# A helical minibinder against tubulin-specific chaperone A

A lone methionine lay among the many charged side chains of the helical site on the target, tubulin-specific chaperone A from Agaricomycetes. Every structure and every effect on binding described here came from computation, not from experiment.

Target sequence: MSDIATIRRQLKIKTGVVKRLTKEVKVYEAEVEVLQKRLDKFIEESAEEWDIKNGRKVLEEGMKMIPDTQNRLSNYAKELVDIVGHAKQEPAFNGDADLAAAEDALKNAGFTS

Starting minibinder, 84 residues: SEIERLEAIVREYEQIAEDIIENAGRKSKKEVKKQIESLLEKRDELYYELEEALEEGPSRPLKEMDQEVYKMDRRLWRLRSRLN

Folding the sequences together gives this model.
């Protein structure tokens, strides 16, 4: 496999992972918001102590998924930034669609363009 | 077919995940965490395959596979959380 083909495969793979993890962070954030509202309702309505305790436990578990997923996203994004840097040094990637997709994924994830 | 290939990969991922979950009580916390991290590398490659296929043309089997991987990931995170 040529160096260009290797760079292209790495761009595609890491771009796909970054895009997926970006979506997952948003899904977990939305789930935490729902769990928080459910817990707030239990407390407001003076639900049984067990229901409040369980609601708090479920919320805490959901909240842990966000920073864990953000850390995985950050690690993959850093790798993708390095691959993008390598690709930009190659004339074969001038105007390349896979390179552009990688840069867009990084921008959407909140990383450098 | 592409759908059948991806279904096989998802099935393998799920089997490994189930084995980790079922055997977790017989292993150290460090060993279980290491097994989960190793499986996440396989999940990341599966993410590449699923995302590419969904971009080309979403379908009911692809969306179902995507949901199954997500649900299994949630179960693995719950296990990992209990190891703290």
């Amino acid at each position: 496999m040529s160096d260009i083909a290797t760079i292209r495969r790495q761009l595609k793979i890491k771009t796909g992972v970054v895009k997926r993890l970006t979506k997952e962070v948003k899904v977990y954030e939305a789930e935490v918001e729902v769990l928080q509202k459910r817990l707030d309702k239990f407390i407001e309505e003076s639900a049984e102590e067990w229901d409040i305790k369980n609601g708090r436990k479920v919320l805490e578990e959901g909240m842990k998924m966000i920073p864990d997923t953000q850390n995985r996203l950050s690690n993959y994004a850093k790798e993708l930034v390095d691959i993008v840097g390598h690709a930009k040094q190659e004339p074969a990637f001038n105007g390349d669609a896979d390179l552009a997709a990688a840069e867009d994924a990084l921008k959407n994830a909140g990383f450098t363009s | 077919s592409e759908i059948e290939r991806l279904e096989a990969i998802v099935r393998e991922y799920e089997q490994i995940a189930e084995d980790i979950i079922e055997n977790a009580g017989r292993k150290s916390k460090k060993e279980v965490k290491k097994q989960i991290e190793s499986l996440l590398e396989k999940r990341d490659e599966l993410y590449y395959e699923l995302e590419e296929a969904l971009e080309e043309g979403p379908s009911r089997p692809l969306k179902e596979m995507d949901q199954e991987v997500y649900k299994m990931d949630r179960r693995l995170w719950r296990l990992r959380s209990r190891l703290n």

The binder faced the target with its second and third helices. All mutations were in the binder, and each variant was made from and compared with the reference, the best design up to that point.

## The two contact helices

The first variant, with aspartate in place of Tyr47, scored below the starting design. On helix 2, the tyrosine had packed against the target's Arg20 and hydrogen-bonded to its Glu24. Aspartate offered no ring and brought a negative charge toward that glutamate, which may explain why the variant could not be placed reliably on the target.

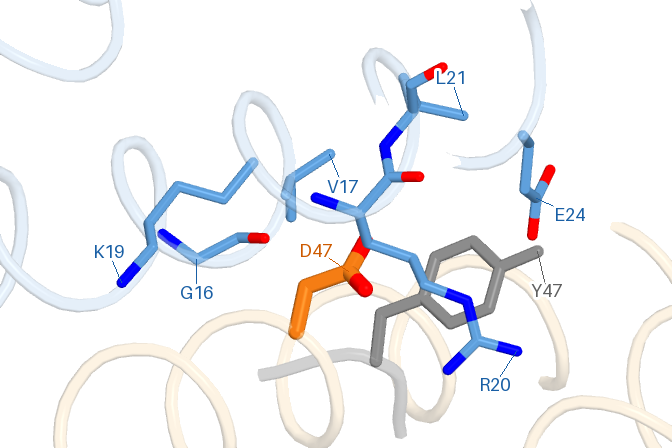
Aspartate in place of Tyr47, overlaid on the reference pose near the target's Arg20 and Glu24, with the old side chain gray, the new one orange and target residues blue. Throughout, dashed lines are the polar contacts of just the one model drawn; the discussion ignores those that don't recur across predictions.

With glutamate in place of Asp44 and asparagine in place of Asp73, predicted affinity decreased. Asp44 had rested against the target's Val17 and Tyr76, hydrogen-bonding to the latter, while Asp73 had sat near the like-charged target Glu24. The longer glutamate may have fitted poorly, but the binding mode became uncertain and the two effects could not be separated.

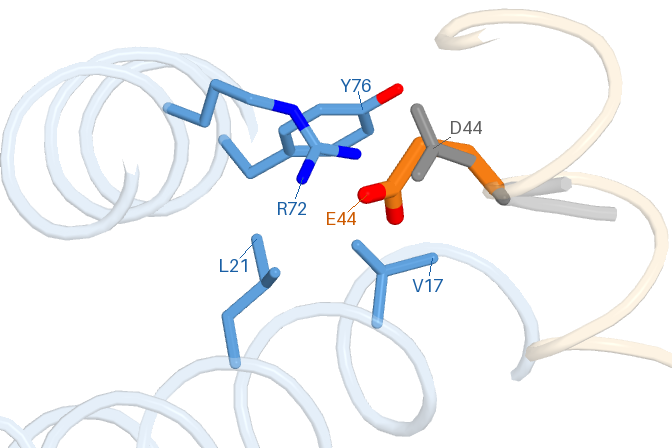
Glutamate in place of Asp44, overlaid on the reference pose near the target's Val17 and Tyr76.

## The margins of the contact patch

A variant carrying glycine in place of Ser81 ranked lower. This helix 3 serine had made no lasting contact with the target, so no lost interaction explained why the docking became unreliable. Glycine's flexibility may have loosened the end of the helix.

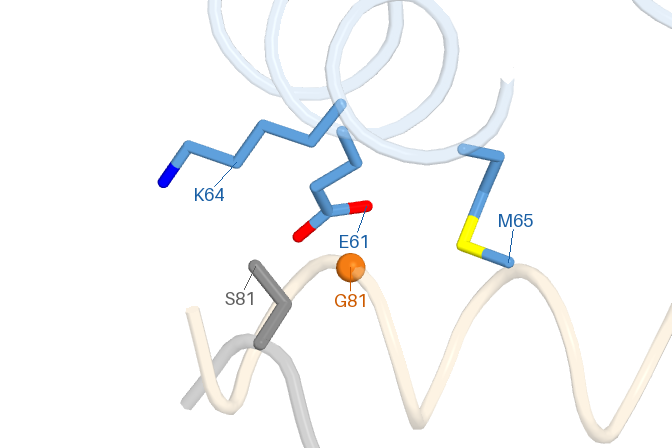
Glycine in place of Ser81, with the target's Glu61, Lys64 and Met65.

Predicted affinity was also lower with glutamine in place of Leu40. The leucine, on helix 2, had not consistently touched the target, yet the variant had no well-defined binding mode. The position may have preferred a nonpolar side chain, though the contacts did not show why.

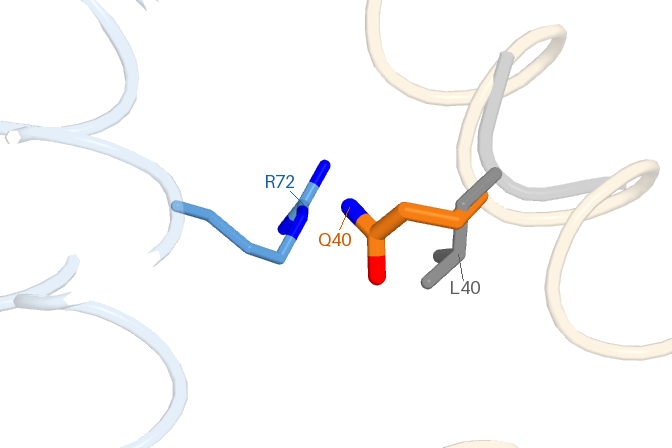
Glutamine in place of Leu40, overlaid on the reference pose near the target's Arg72.

The next variant combined glutamine in place of Leu40 with tryptophan in place of Tyr70, and was expected to be a weaker binder than the reference. Tyr70, on helix 3, had packed against the target's Val27 and Tyr28, but no dependable model showed where the larger ring went. Since the glutamine had already lost ground alone, this said little about tryptophan.

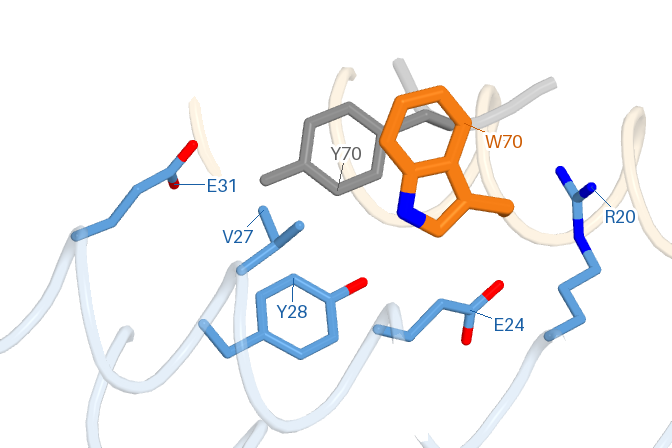
Tryptophan in place of Tyr70, with the target's Glu24, Val27 and Tyr28.

Glutamate in place of Arg78 scored below the reference. The arginine had no stable partner on the target, but reversing its charge left the complex poorly defined. Repulsion from the target's nearby Glu61 was a plausible cause.

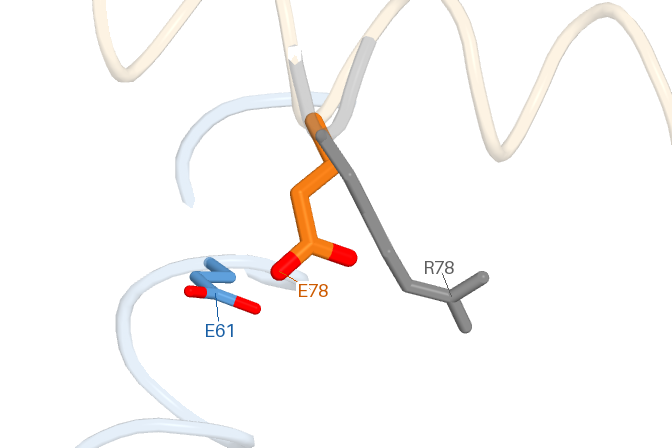
Glutamate in place of Arg78, overlaid on the reference pose near the target's Glu61.

## Aromatic side chains and salt bridges

With phenylalanine in place of Trp77, predicted affinity was essentially unchanged. The smaller ring kept the tryptophan's packing against the target's Met65 and Asp68 and added Lys64, while the binder's Arg78 formed a salt bridge with target Glu61. Either ring apparently covered the methionine adequately, and the reference kept its tryptophan.

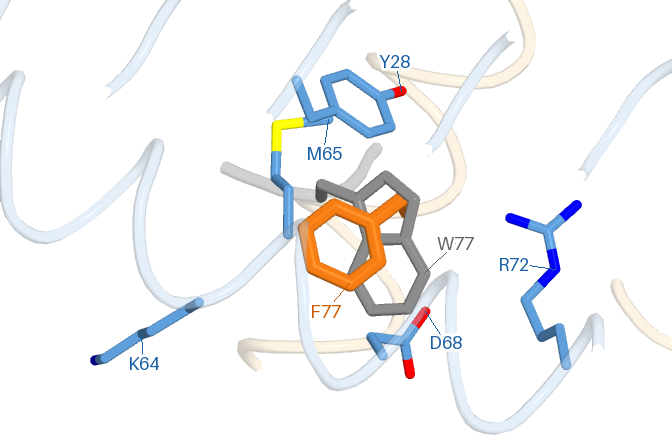
Phenylalanine in place of Trp77, with the target's Lys64, Met65 and Asp68.

Aspartate in place of Glu55, together with serine in place of Asp66, ranked lower. Glu55 on helix 2 had formed a salt bridge with the target's Lys19, and Asp66 on helix 3 another with its Arg20. Shortening one acid and removing the other could have weakened both pairs, but without a trustworthy model neither could be singled out.

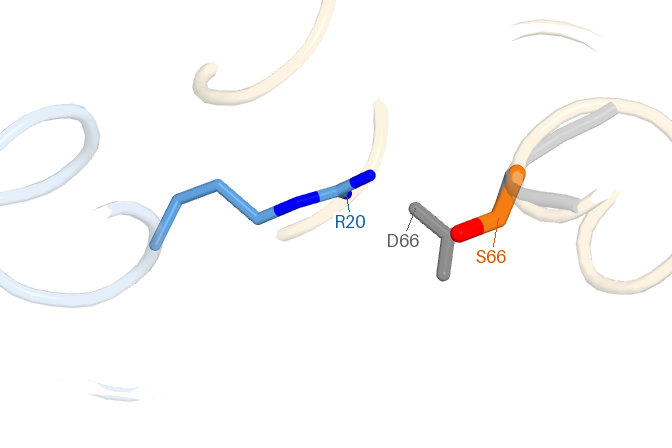
Serine in place of Asp66, overlaid on the reference pose near the target's Arg20.

Phenylalanine in place of Tyr48 scored far above the starting design and became the reference. The tyrosine had packed on the target's Lys12 and Ile13. Phenylalanine also reached its Arg9, a setting in which the isoleucine and the aliphatic stems of two basic residues would suit a ring.

The whole binder shifted as well. Its Glu49 paired with target Arg9, its Glu51 moved from target Lys23 to Arg20, and its Asp73 drew away from target Glu24, at the cost of the bridge between binder Glu55 and target Lys19. The gain may have owed more to this repositioning than to the missing hydroxyl itself.

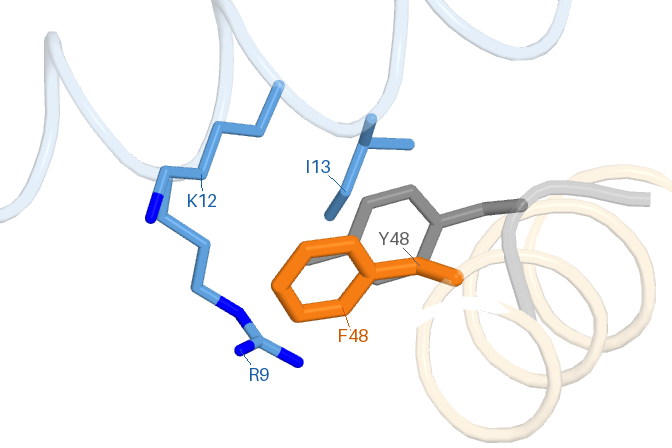
Phenylalanine in place of Tyr48, with the target's Arg9, Lys12 and Ile13.

Predicted affinity decreased sharply with valine in place of Glu45 and phenylalanine in place of Trp77. Glu45 had only grazed the target's Ile13, and valine made no persistent contact. The binder shifted again, and the ring at 77 left the target's Arg72 for Lys64, Met65 and Asp68. New salt bridges formed, but binder Phe48 and Glu49 both lost target Arg9, and binder Arg43 lost a hydrogen bond to target Tyr76. Valine, a poor helix former, was the likelier cause given the earlier neutral result at 77, but it was never tested alone.

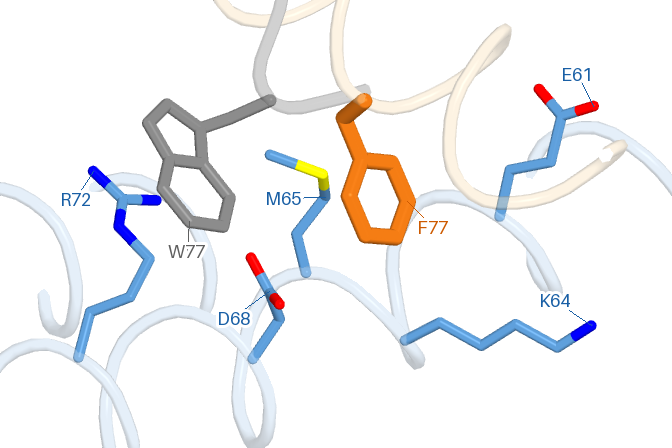
Phenylalanine in place of Trp77, with the target's Lys64, Met65, Asp68 and Arg72.

## Beside the target's Arg72 and Tyr76

With methionine in place of Leu40, the design was expected to be a much stronger binder, and it took over as the reference. Leucine had only brushed the target's Tyr76, whereas methionine packed against both that ring and Arg72. Its long, unbranched side chain probably supplied reach without the polarity of glutamine. Elsewhere, binder Glu45 paired with target Arg9 and binder Trp77 settled onto target Met65 and Asp68, although Glu51 stopped packing on target Arg20.

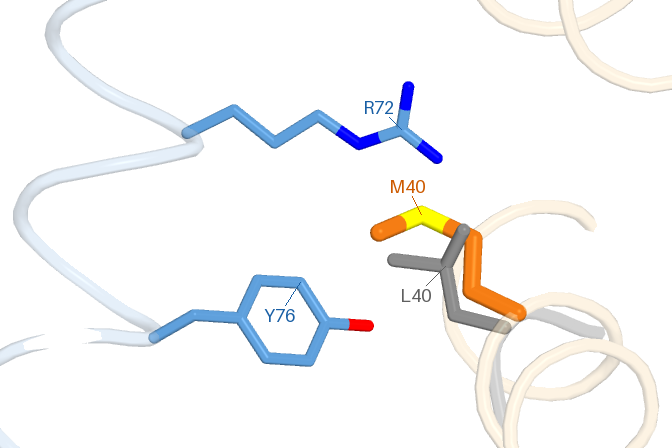
Methionine in place of Leu40, with the target's Arg72 and Tyr76.

Isoleucine in place of Arg43 and asparagine in place of Asp44 together ranked higher, and both were carried forward. Arg43 had hydrogen-bonded to the target's Tyr76 but sat close to the like-charged Arg72, while isoleucine had no regular target contact. Asn44 kept the aspartate's packing on target Val17 and its hydrogen bond to Tyr76, giving up the packing on that ring and a salt bridge with target Lys14.

The binder's Glu41 now packed on and hydrogen-bonded to Tyr76, which Met40 released, and salt bridges from binder Glu45 and Asp66 disappeared. Relief of repulsion may have outweighed these losses, but neither mutation could be credited alone.

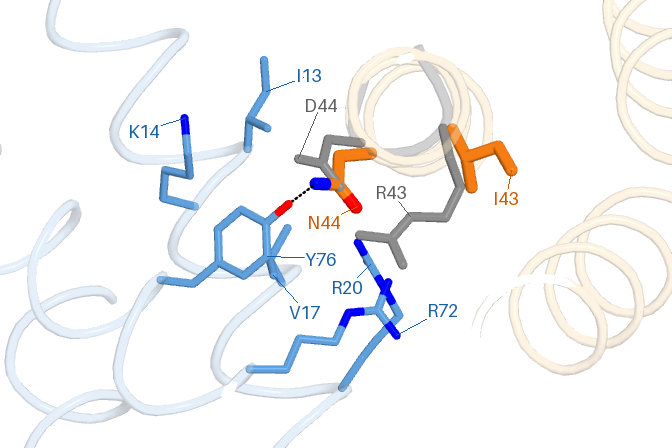
Isoleucine in place of Arg43 and asparagine in place of Asp44, with the target's Lys14, Val17, Arg72 and Tyr76.

## The patch around the target's Ile13

A variant with glutamate in place of Phe48 scored far below the reference. The ring had lain across the target's Arg9, Lys12 and Ile13, and without it no convincing complex emerged. An acid might seem a natural partner for two basic residues, but this patch appeared to need broad packing more than charge.

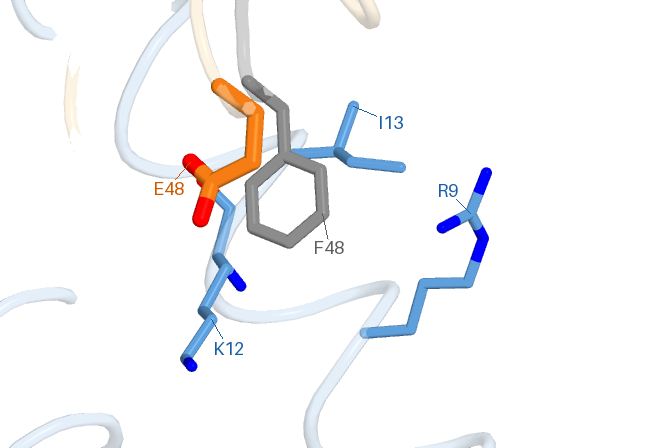
Glutamate in place of Phe48, with the target's Arg9, Lys12 and Ile13.

Tyrosine in place of Phe48, restoring the original residue, ranked about level with the reference, which was retained. It packed on the same three target residues as phenylalanine. The hydroxyl was thus tolerated here, suggesting that phenylalanine's earlier advantage had depended on the surrounding sequence and pose.

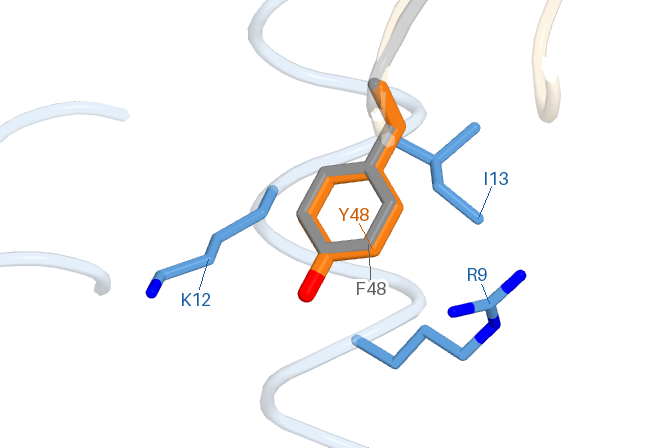
Tyrosine in place of Phe48, with the target's Arg9, Lys12 and Ile13.

## Helix 3 and the C terminus

Predicted affinity was much lower with proline in place of Asp73 and serine in place of Asn84. Asp73 had by then formed a salt bridge with the target's Arg72, which proline could not replace. At the terminus, light contacts with target Lys64 and Asp68 shrank to Lys64 alone. Binder Glu41, Tyr70 and Arg74 also lost packing on target Tyr76, Glu24 and Tyr28, respectively. A proline distorting helix 3 would fit such scattered losses, although the serine's share was unknown.

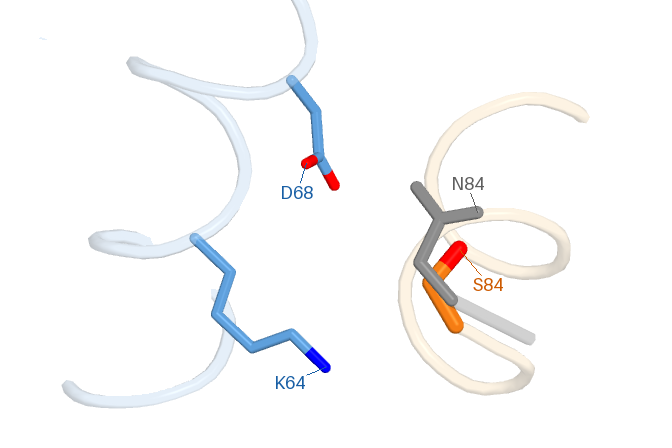
Serine in place of Asn84, with the target's Lys64 and Asp68.

On this reference, phenylalanine in place of Trp77 scored about the same and was not adopted. Both rings packed against the target's Met65, Asp68, Thr69 and Arg72. Only tryptophan hydrogen-bonded to Thr69, so that bond seemed to add little.

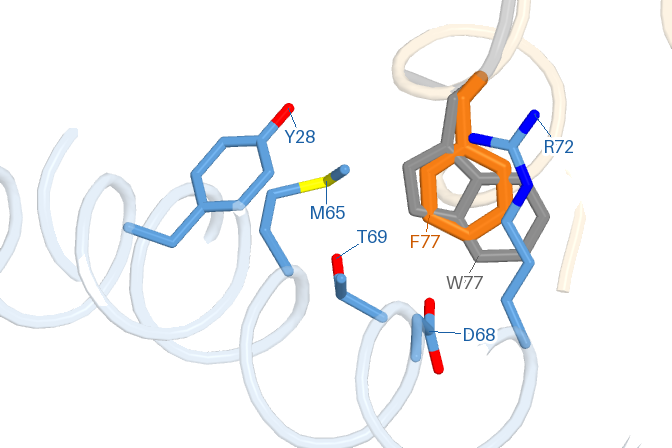
Phenylalanine in place of Trp77, with the target's Met65, Asp68, Thr69 and Arg72.

## The assembled interface

The best design carried Met40, Ile43, Asn44 and Phe48. It ranked far higher than the start, and its interface was modelled with confidence.

Final sequence: SEIERLEAIVREYEQIAEDIIENAGRKSKKEVKKQIESLMEKINELYFELEEALEEGPSRPLKEMDQEVYKMDRRLWRLRSRLN

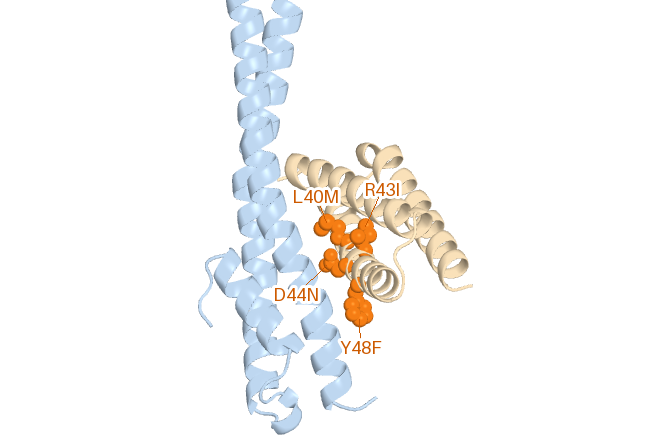
The final complex, with the target pale blue, the binder pale orange and side chains that differ from the start as orange spheres.

On helix 2, the predictions favored aromatic packing, with Tyr47 against the target's Arg20 and phenylalanine, or in the final context tyrosine, at 48 across its Arg9, Lys12 and Ile13. Near target Arg72 and Tyr76, they favored methionine at 40 and the uncharged pair Ile43 and Asn44, with binder Glu41 and Asn44 hydrogen-bonding to the tyrosine.

On helix 3, they supported tryptophan or phenylalanine at 77 over the target's Met65, with binder Tyr70 and Ser81 providing packing and hydrogen bonds. Complementary charges completed the model: binder Arg74, Arg78 and Arg82 faced the target's acidic Glu24, Glu31 and Glu61, while binder Glu52 and Asp73 met target Lys12 and Arg72. The predictions argued against acids at 47, 48 or 78, glutamine at 40, glycine at 81 and, less directly, valine at 45 or proline at 73.